Interviewer: The target is the Activator of Hsp90 ATPase homologue 1/2-like C-terminal domain-containing protein from Candidatus Methanofastidiosa.

Target sequence: MNTLDHPPKKKRGEKLELKFRTLKQKVIIPADPDEVYEAFIDGKKHSEATGGKATSDPKVGGKFTAWDGYIFGKHVGLEKGNKIVQEWSTTEWPKGYPPSIFELRFKKIDGGTEIEMIHSKVPEEQAEDYDVGWKEHYWKPMKKYFKNKK

Starting minibinder: VFHLHPSSSEEEEEEEAEERIRRLMALLRFFYRRLRRAMRRGDRAAAVRLYRILMRLYRQLMAALARMQ

A model of the two together, with the target as the first chain:
Amino acid sequence: MNTLDHPPKKKRGEKLELKFRTLKQKVIIPADPDEVYEAFIDGKKHSEATGGKATSDPKVGGKFTAWDGYIFGKHVGLEKGNKIVQEWSTTEWPKGYPPSIFELRFKKIDGGTEIEMIHSKVPEEQAEDYDVGWKEHYWKPMKKYFKNKK
Amino acid sequence: VFHLHPSSSEEEEEEEAEERIRRLMALLRFFYRRLRRAMRRGDRAAAVRLYRILMRLYRQLMAALARMQ
């Protein structure tokens, strides 16, 4: 019996019960909005900033991957230097869940760029993992990446 | 005061190396937990992909540790 990674309850003949969470974070990155935007949308820069291999077709409808294909999805909204919206999933996405929606907004401020992240339709059972993951494996290394480029 | 000081460049290099080690260990812990979840759910394809990520990170950790010698 597997009791640690508990999928939503399902009985035979009943609809799968899906539970979602929205994650919201703000962070300041010491670089211009265009530079921060490109660190997400350009596969080489994304790879350098995080340490995991990333690819990206930088157009609406274009596909992307991150972390050696663990993360994948497609761009559904792109405004250079201003906004990124993606359908966002992982290779361990819980069955029956649609892709999440990952949105970044970039605002120029004194000292760099404020990123506002809204990550909605996240499967409830995985939400804490990604809340920590954004902070520890995206924002923290990105701050370091741009500090070293100064 | 006279004595040999580590250079500020040498201290920065040691701090960067130690930070890289801590970061690699945090990544290994994160992806190991993902691997365990995939295995418990019987998701073989996800587990194989996560295992490959862990092996790459492990090799990077070993290389980083070797450079600190």
């Amino acid at each position: 019996m597997n009791t640690l990674d508990h999928p939503p309850k399902k009985k035979r003949g009943e609809k799968l019960e899906l539970k979602f969470r929205t994650l919201k974070q703000k962070v300041i990155i010491p670089a211009d909005p265009d530079e921060v935007y490109e660190a997400f949308i350009d596969g080489k820069k994304h790879s350098e900033a995080t340490g995991g291999k990333a690819t990206s077709d930088p157009k609406v409808g274009g596909k992307f991957t991150a972390w050696d294909g663990y993360i994948f999805g497609k761009h559904v909204g792109l405004e250079k230097g201003n906004k990124i919206v993606q359908e966002w999933s992982t290779t361990e996405w819980p069955k029956g869940y649609p892709p999440s929606i990952f949105e970044l907004r970039f605002k120029k401020i004194d000292g760099g760029t404020e990123i506002e992240m809204i990550h909605s339709k996240v499967p409830e059972e995985q939400a804490e993992d990604y809340d920590v993951g954004w902070k520890e494996h995206y924002w923290k290394p990105m701050k370091k990446y741009f500090k070293n480029k100064k | 005061v006279f004595h040999l000081h580590p250079s500020s460049s040498e201290e920065e290099e040691e701090e960067e190396a130690e930070e890289r080690i801590r970061r690699l260990m945090a990544l290994l812990r994160f992806f190991y937990r993902r691997l365990r979840r995939a295995m418990r759910r019987g998701d073989r394809a996800a587990a194989v992909r996560l295992y490959r990520i862990l092996m790459r990170l492990y090799r990077q950790l070993m290389a980083a540790l070797a450079r600190m010698q």

All structures and effects of sequence changes here are computed predictions, not measurements.

The first mutant combines Glu15Arg and Glu19Asn. Binder Glu15 has no stable contact, while Glu19 forms a salt bridge with target Lys144. Better, worse or a tie?

Designer: Predicted to be far worse. Arg15 stays free, Asn19 only grazes Lys144, and binder Arg56 and Leu57 lose contacts. Removing acids near a lysine may hurt, though neither substitution is isolated.

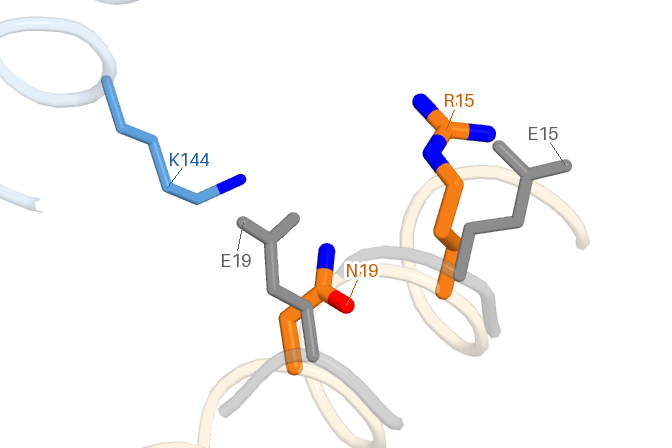
Glu19Asn and Glu15Arg with target Lys144, showing old side chains in gray, new ones in orange and target residues in blue. In every panel, a dashed line is a polar contact in that particular model; the description keeps to bonds found in a majority of the models.

Interviewer: Binder Leu27 rests against target Trp67 and His137. What is the expected outcome of Leu27Tyr?

Designer: Probably much diminished binding. Tyrosine keeps both partners, but binder Leu57 loses Trp67. The larger ring may disturb the neighboring packing.

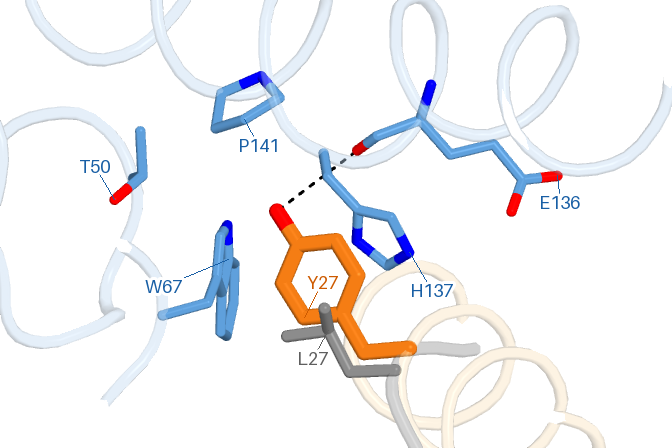
Leu27Tyr with target Trp67, His137 and nearby residues.

Interviewer: Binder Arg41 makes a salt bridge with target Glu92 and hydrogen-bonds to its backbone. Keep or cut Arg41Asn?

Designer: Cut; predicted binding worsens. Asn41 holds no lasting contact, and binder Leu57 leaves target Trp67. Asparagine presumably lacks the reach and charge for Glu92.

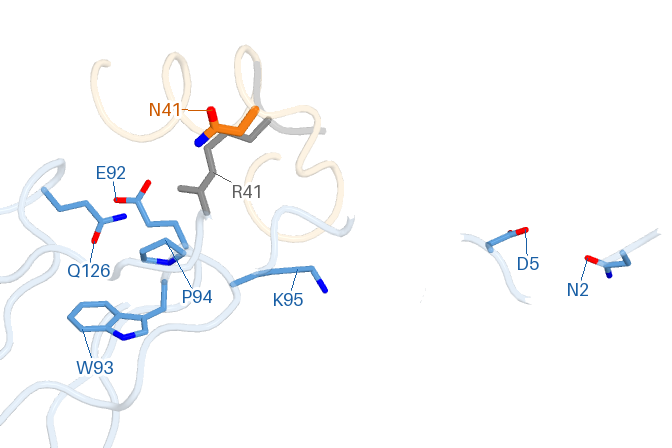
Arg41Asn with target Glu92 and its surroundings.

Interviewer: Binder Phe31 lies against target Trp67 and Tyr70, and Ala46 against target Glu92. Would Phe31Trp with Ala46His destabilize the complex?

Designer: Yes, likely severely. The mutant has no reliable predicted placement. Both side chains grow, so crowding is plausible, but either could be responsible.

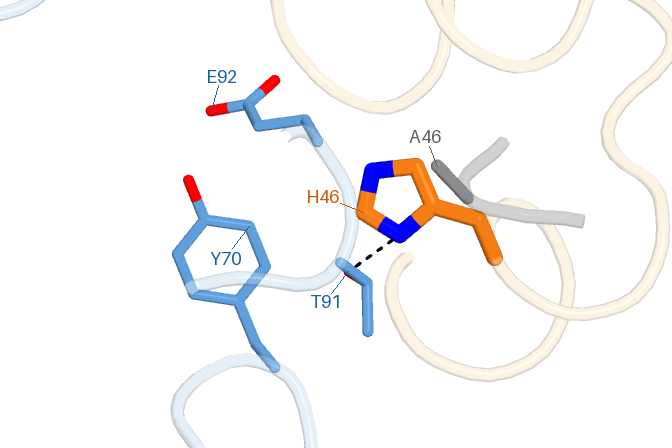
Ala46His with target Tyr70, Thr91 and Glu92.

Interviewer: Binder Arg40 has no persistent target contact. Does Arg40Gln compromise binding?

Designer: Yes, in the prediction. Gln40 has no partner either. Binder Arg34 gains a hydrogen bond to target Tyr70, but Arg37 loses target Gln126 and Arg41 its backbone bond to target Glu92. Any effect seems indirect.

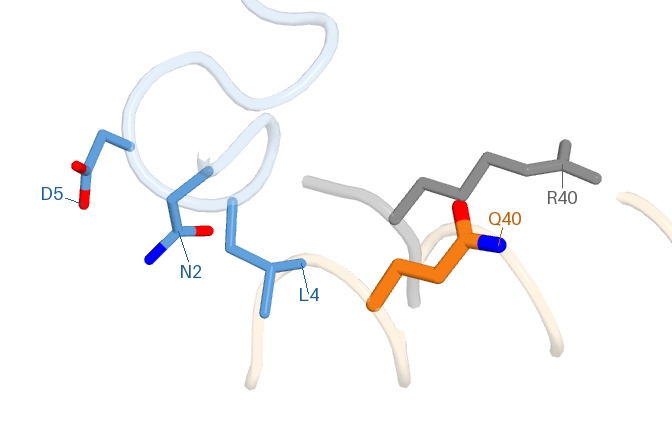
Arg40Gln with target Asn2, Leu4 and Asp5.

Interviewer: How would you tag Ala46Leu alone, replacing the methyl that touches target Glu92?

Designer: Far worse, computationally, with no dependable binding arrangement. There may be too little room for leucine beside that target loop.

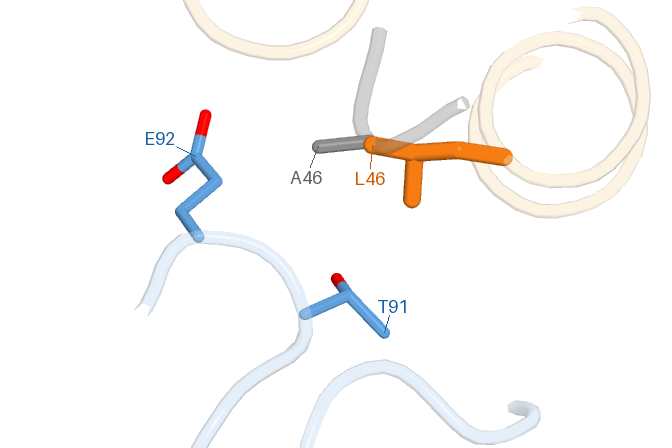
Ala46Leu with target Thr91 and Glu92.

Interviewer: Binder Phe30 contacts target His137, and Ile53 contacts target Trp67 and Asp68. What do you expect from Phe30Lys with Ile53Met?

Designer: Probably greatly weakened binding, and the binder's position becomes uncertain. Trading a ring and a branched side chain for flexible ones may loosen the packing; their separate effects are unknown.

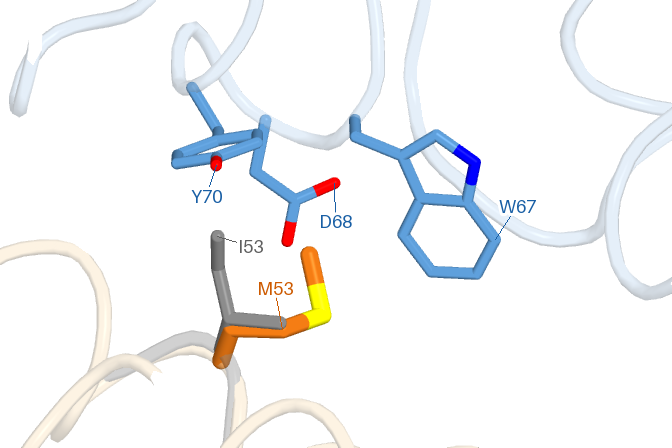
Ile53Met overlaid on the baseline's pose, with target Trp67, Asp68 and Tyr70.

Interviewer: And your call on Ile53Glu, at that same spot against target Trp67 and Asp68?

Designer: Cut; predicted binding falls sharply, with no convincing docked structure. Glutamate would put negative charge beside Asp68 and remove a hydrophobic partner from Trp67.

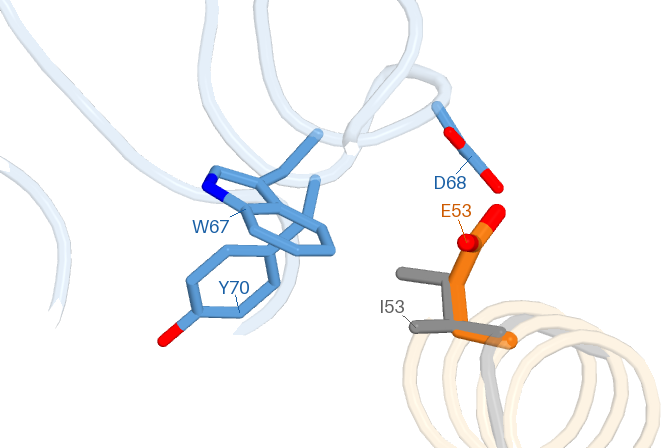
Ile53Glu overlaid on the baseline's pose, with target Trp67, Asp68 and Tyr70.

Interviewer: Would Phe31Ala, removing the ring that meets target Trp67 and Tyr70, destabilize the complex?

Designer: Very likely, and by a lot. No clear binding mode emerges. Alanine probably leaves a gap against those aromatic residues.

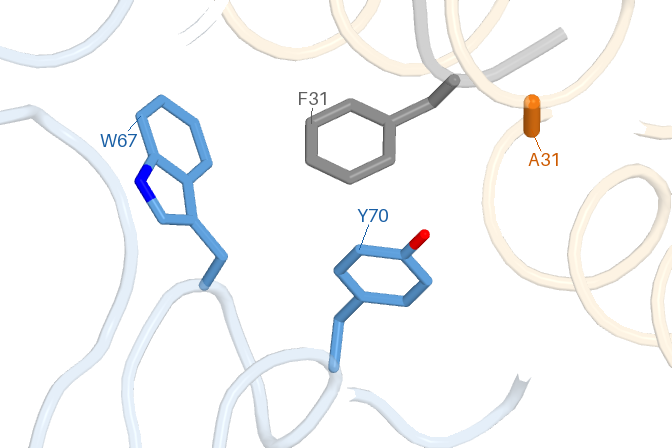
Phe31Ala with target Trp67 and Tyr70.

Interviewer: Binder Arg23 hydrogen-bonds to target Thr50's backbone and touches target Pro141, while Arg49 leans on target Thr91. Does Arg23Ile with Arg49Leu compromise binding?

Designer: It doesn't; predicted binding strengthens, and this becomes the baseline. Ile23 meets target Lys140 and Pro141, and Leu49 meets target Gly69 and Tyr70. Binder Phe30 also gains Tyr70, Arg20 reaches target Lys144, and Arg33 pairs with target Asp129, although Glu19's salt bridge and some Arg37 and Arg41 contacts go. Better hydrophobic cover around Tyr70 may help, but credit can't be divided.

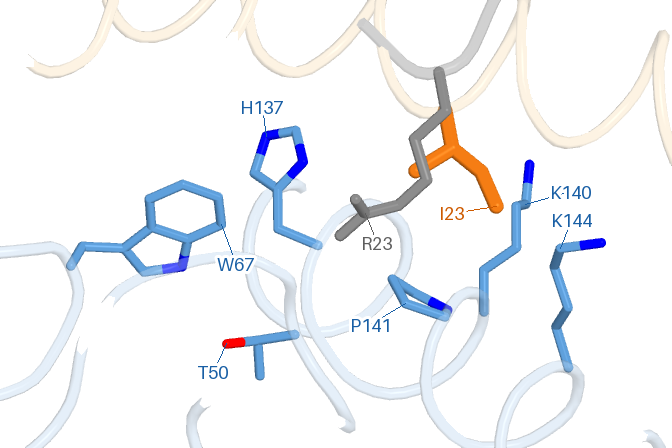
Arg23Ile with target Thr50, Lys140, Pro141 and nearby residues.

Interviewer: Binder Phe30 now touches target Tyr70 and His137, and Phe31 still touches target Trp67 and Tyr70. Your tag for Phe30Tyr with Phe31Val?

Designer: Far worse than the new baseline, by prediction, and without a trustworthy placement. Losing the ring at 31 would fit the alanine result, though the added hydroxyl could also matter.

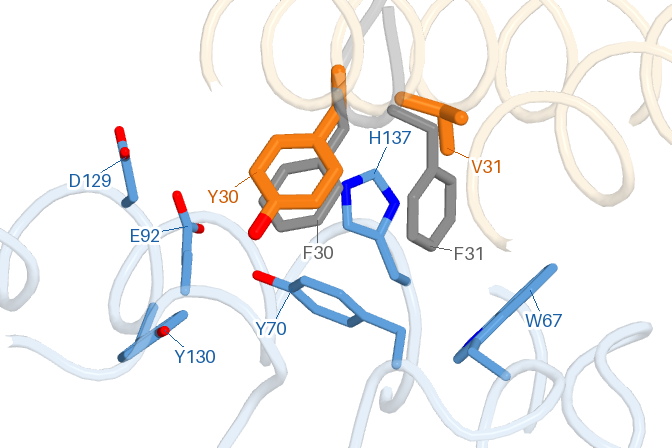
Phe30Tyr and Phe31Val overlaid on the baseline's pose, with target Trp67, Tyr70, His137 and nearby residues.

Interviewer: Binder Arg34 hydrogen-bonds to target Tyr70 and forms salt bridges with target Glu92 and Asp129. Leu57 touches target Trp67. What should Arg34Leu with Leu57Val do?

Designer: Probably weaken binding greatly. Leu34 retains only packing against Tyr70, and Val57 no longer reaches Trp67. Binder Phe30 gains Asp129, while Arg20 loses target Lys144. Lost charge pairing and shorter reach could both contribute.

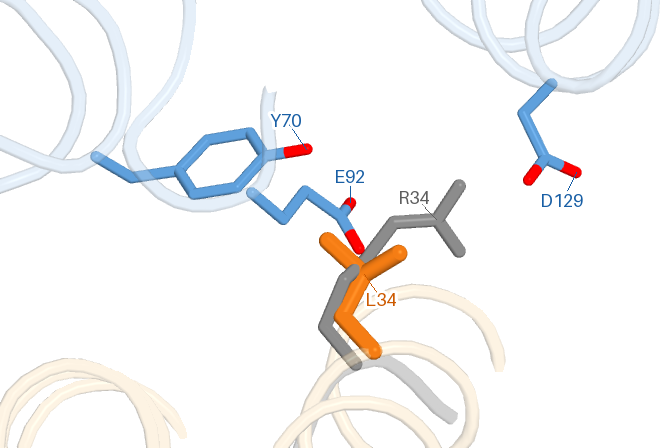
Arg34Leu with target Tyr70, Glu92 and Asp129.

Interviewer: In this baseline, binder Ala46 just brushes target Thr91. Keep or cut Ala46Leu here?

Designer: Cut; modelled binding is far worse. Leu46 only skims target Tyr70, Thr91 and Glu92. Binder Leu50 gains Tyr70, but Phe30 loses it and Leu49 loses target Gly69. Again, bulk seems to upset the fit.

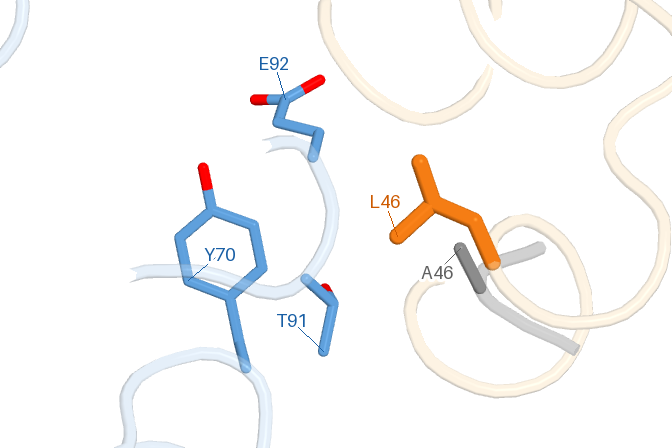
Ala46Leu with target Tyr70, Thr91 and Glu92.

Interviewer: Binder Glu16 forms a salt bridge with target Lys144 and hydrogen-bonds to target Asn148, while Glu19 grazes target Lys140. Would Glu16Gln with Glu19Met destabilize the complex?

Designer: Yes, likely strongly. Gln16 only brushes Lys144 and Asn148, and Met19 the lysines. Negative charge probably suits this basic patch, though the two substitutions can't be separated.

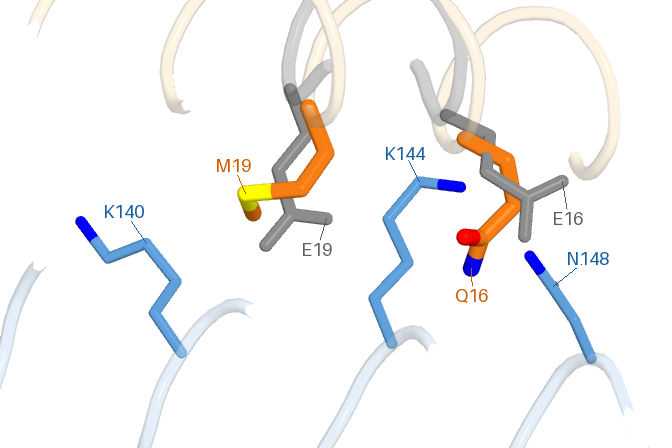
Glu16Gln and Glu19Met with target Lys140, Lys144 and Asn148.

Interviewer: Binder Ile23 sits against target Lys140 and Pro141. Tell me if Ile23Ser compromises binding.

Designer: No, predicted binding improves, making this the baseline, with Leu49 retained. Ser23 makes no sustained contact, and binder Arg20 loses target Lys144, so the contacts don't explain the gain. Isoleucine's packing is evidently dispensable.

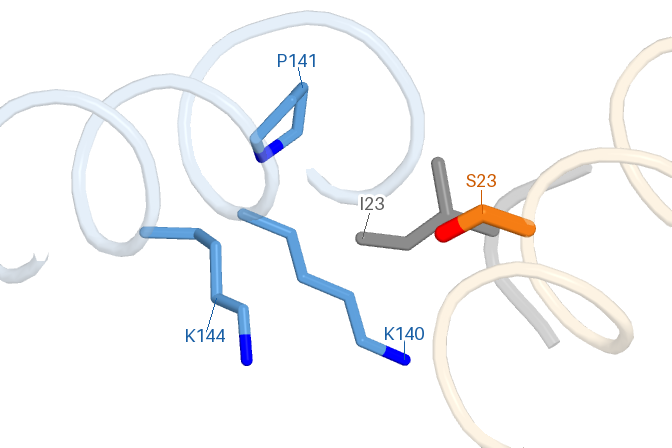
Ile23Ser with target Lys140, Pro141 and Lys144.

Interviewer: Binder Glu19 lightly touches target Lys140 and Lys144, and Ala26 lightly touches target His137. Better, worse or a tie for Glu19Asn with Ala26Arg?

Designer: Predicted worse. Asn19 loses contact. Arg26 gains a salt bridge with target Glu136 but sits near positive Lys140, while binder Phe30 loses His137 and Arg34 its packing against target Asp129. Repulsion and lost contacts may outweigh the new bridge.

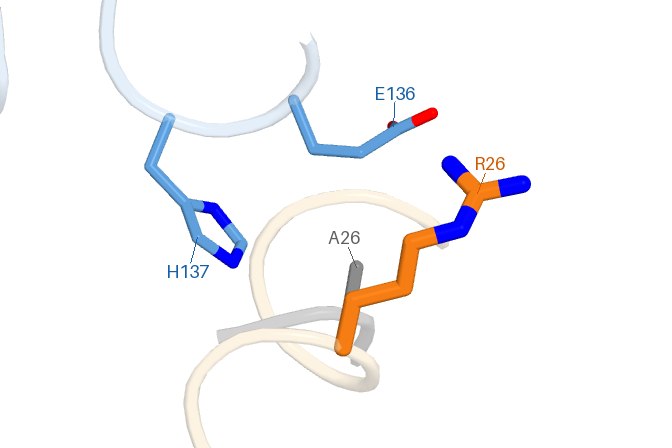
Ala26Arg with target Glu136 and His137.

Interviewer: Which design comes out best overall?

Designer: The one carrying Arg23Ser and Arg49Leu relative to the start. It is predicted to bind far better, with a confidently modelled interface.

Its sequence: VFHLHPSSSEEEEEEEAEERIRSLMALLRFFYRRLRRAMRRGDRAAAVLLYRILMRLYRQLMAALARMQ

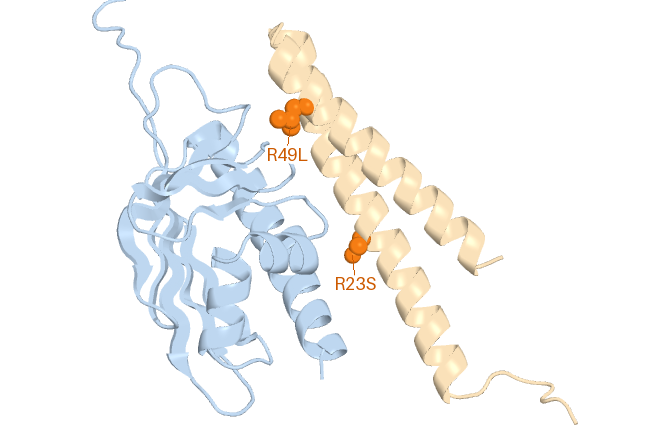
The whole final complex, with the target pale blue, the binder pale orange and side chains that differ from the start as orange spheres.

Interviewer: What does this target want from a binder?

Designer: The predictions favor a snug hydrophobic face around target Trp67, Tyr70 and His137, supplied by binder Leu27, Phe30, Phe31, Leu49, Ile53 and Leu57. Beside it, they favor long, positive side chains: binder Arg34 and Arg37 pair with target Glu92 and Asp129, Arg41 engages the target's Thr91–Glu92 loop, and Arg56 pairs with target Asp68. Positions 37 and 56 were never varied, so their case rests on contacts alone.

They also favor serine over isoleucine at binder position 23, keeping Arg40, and, on evidence from paired substitutions only, keeping the glutamates near target Lys140 and Lys144. They argue against extra bulk at binder positions 27 and 46, shrinking Phe31, and placing an acid at 53.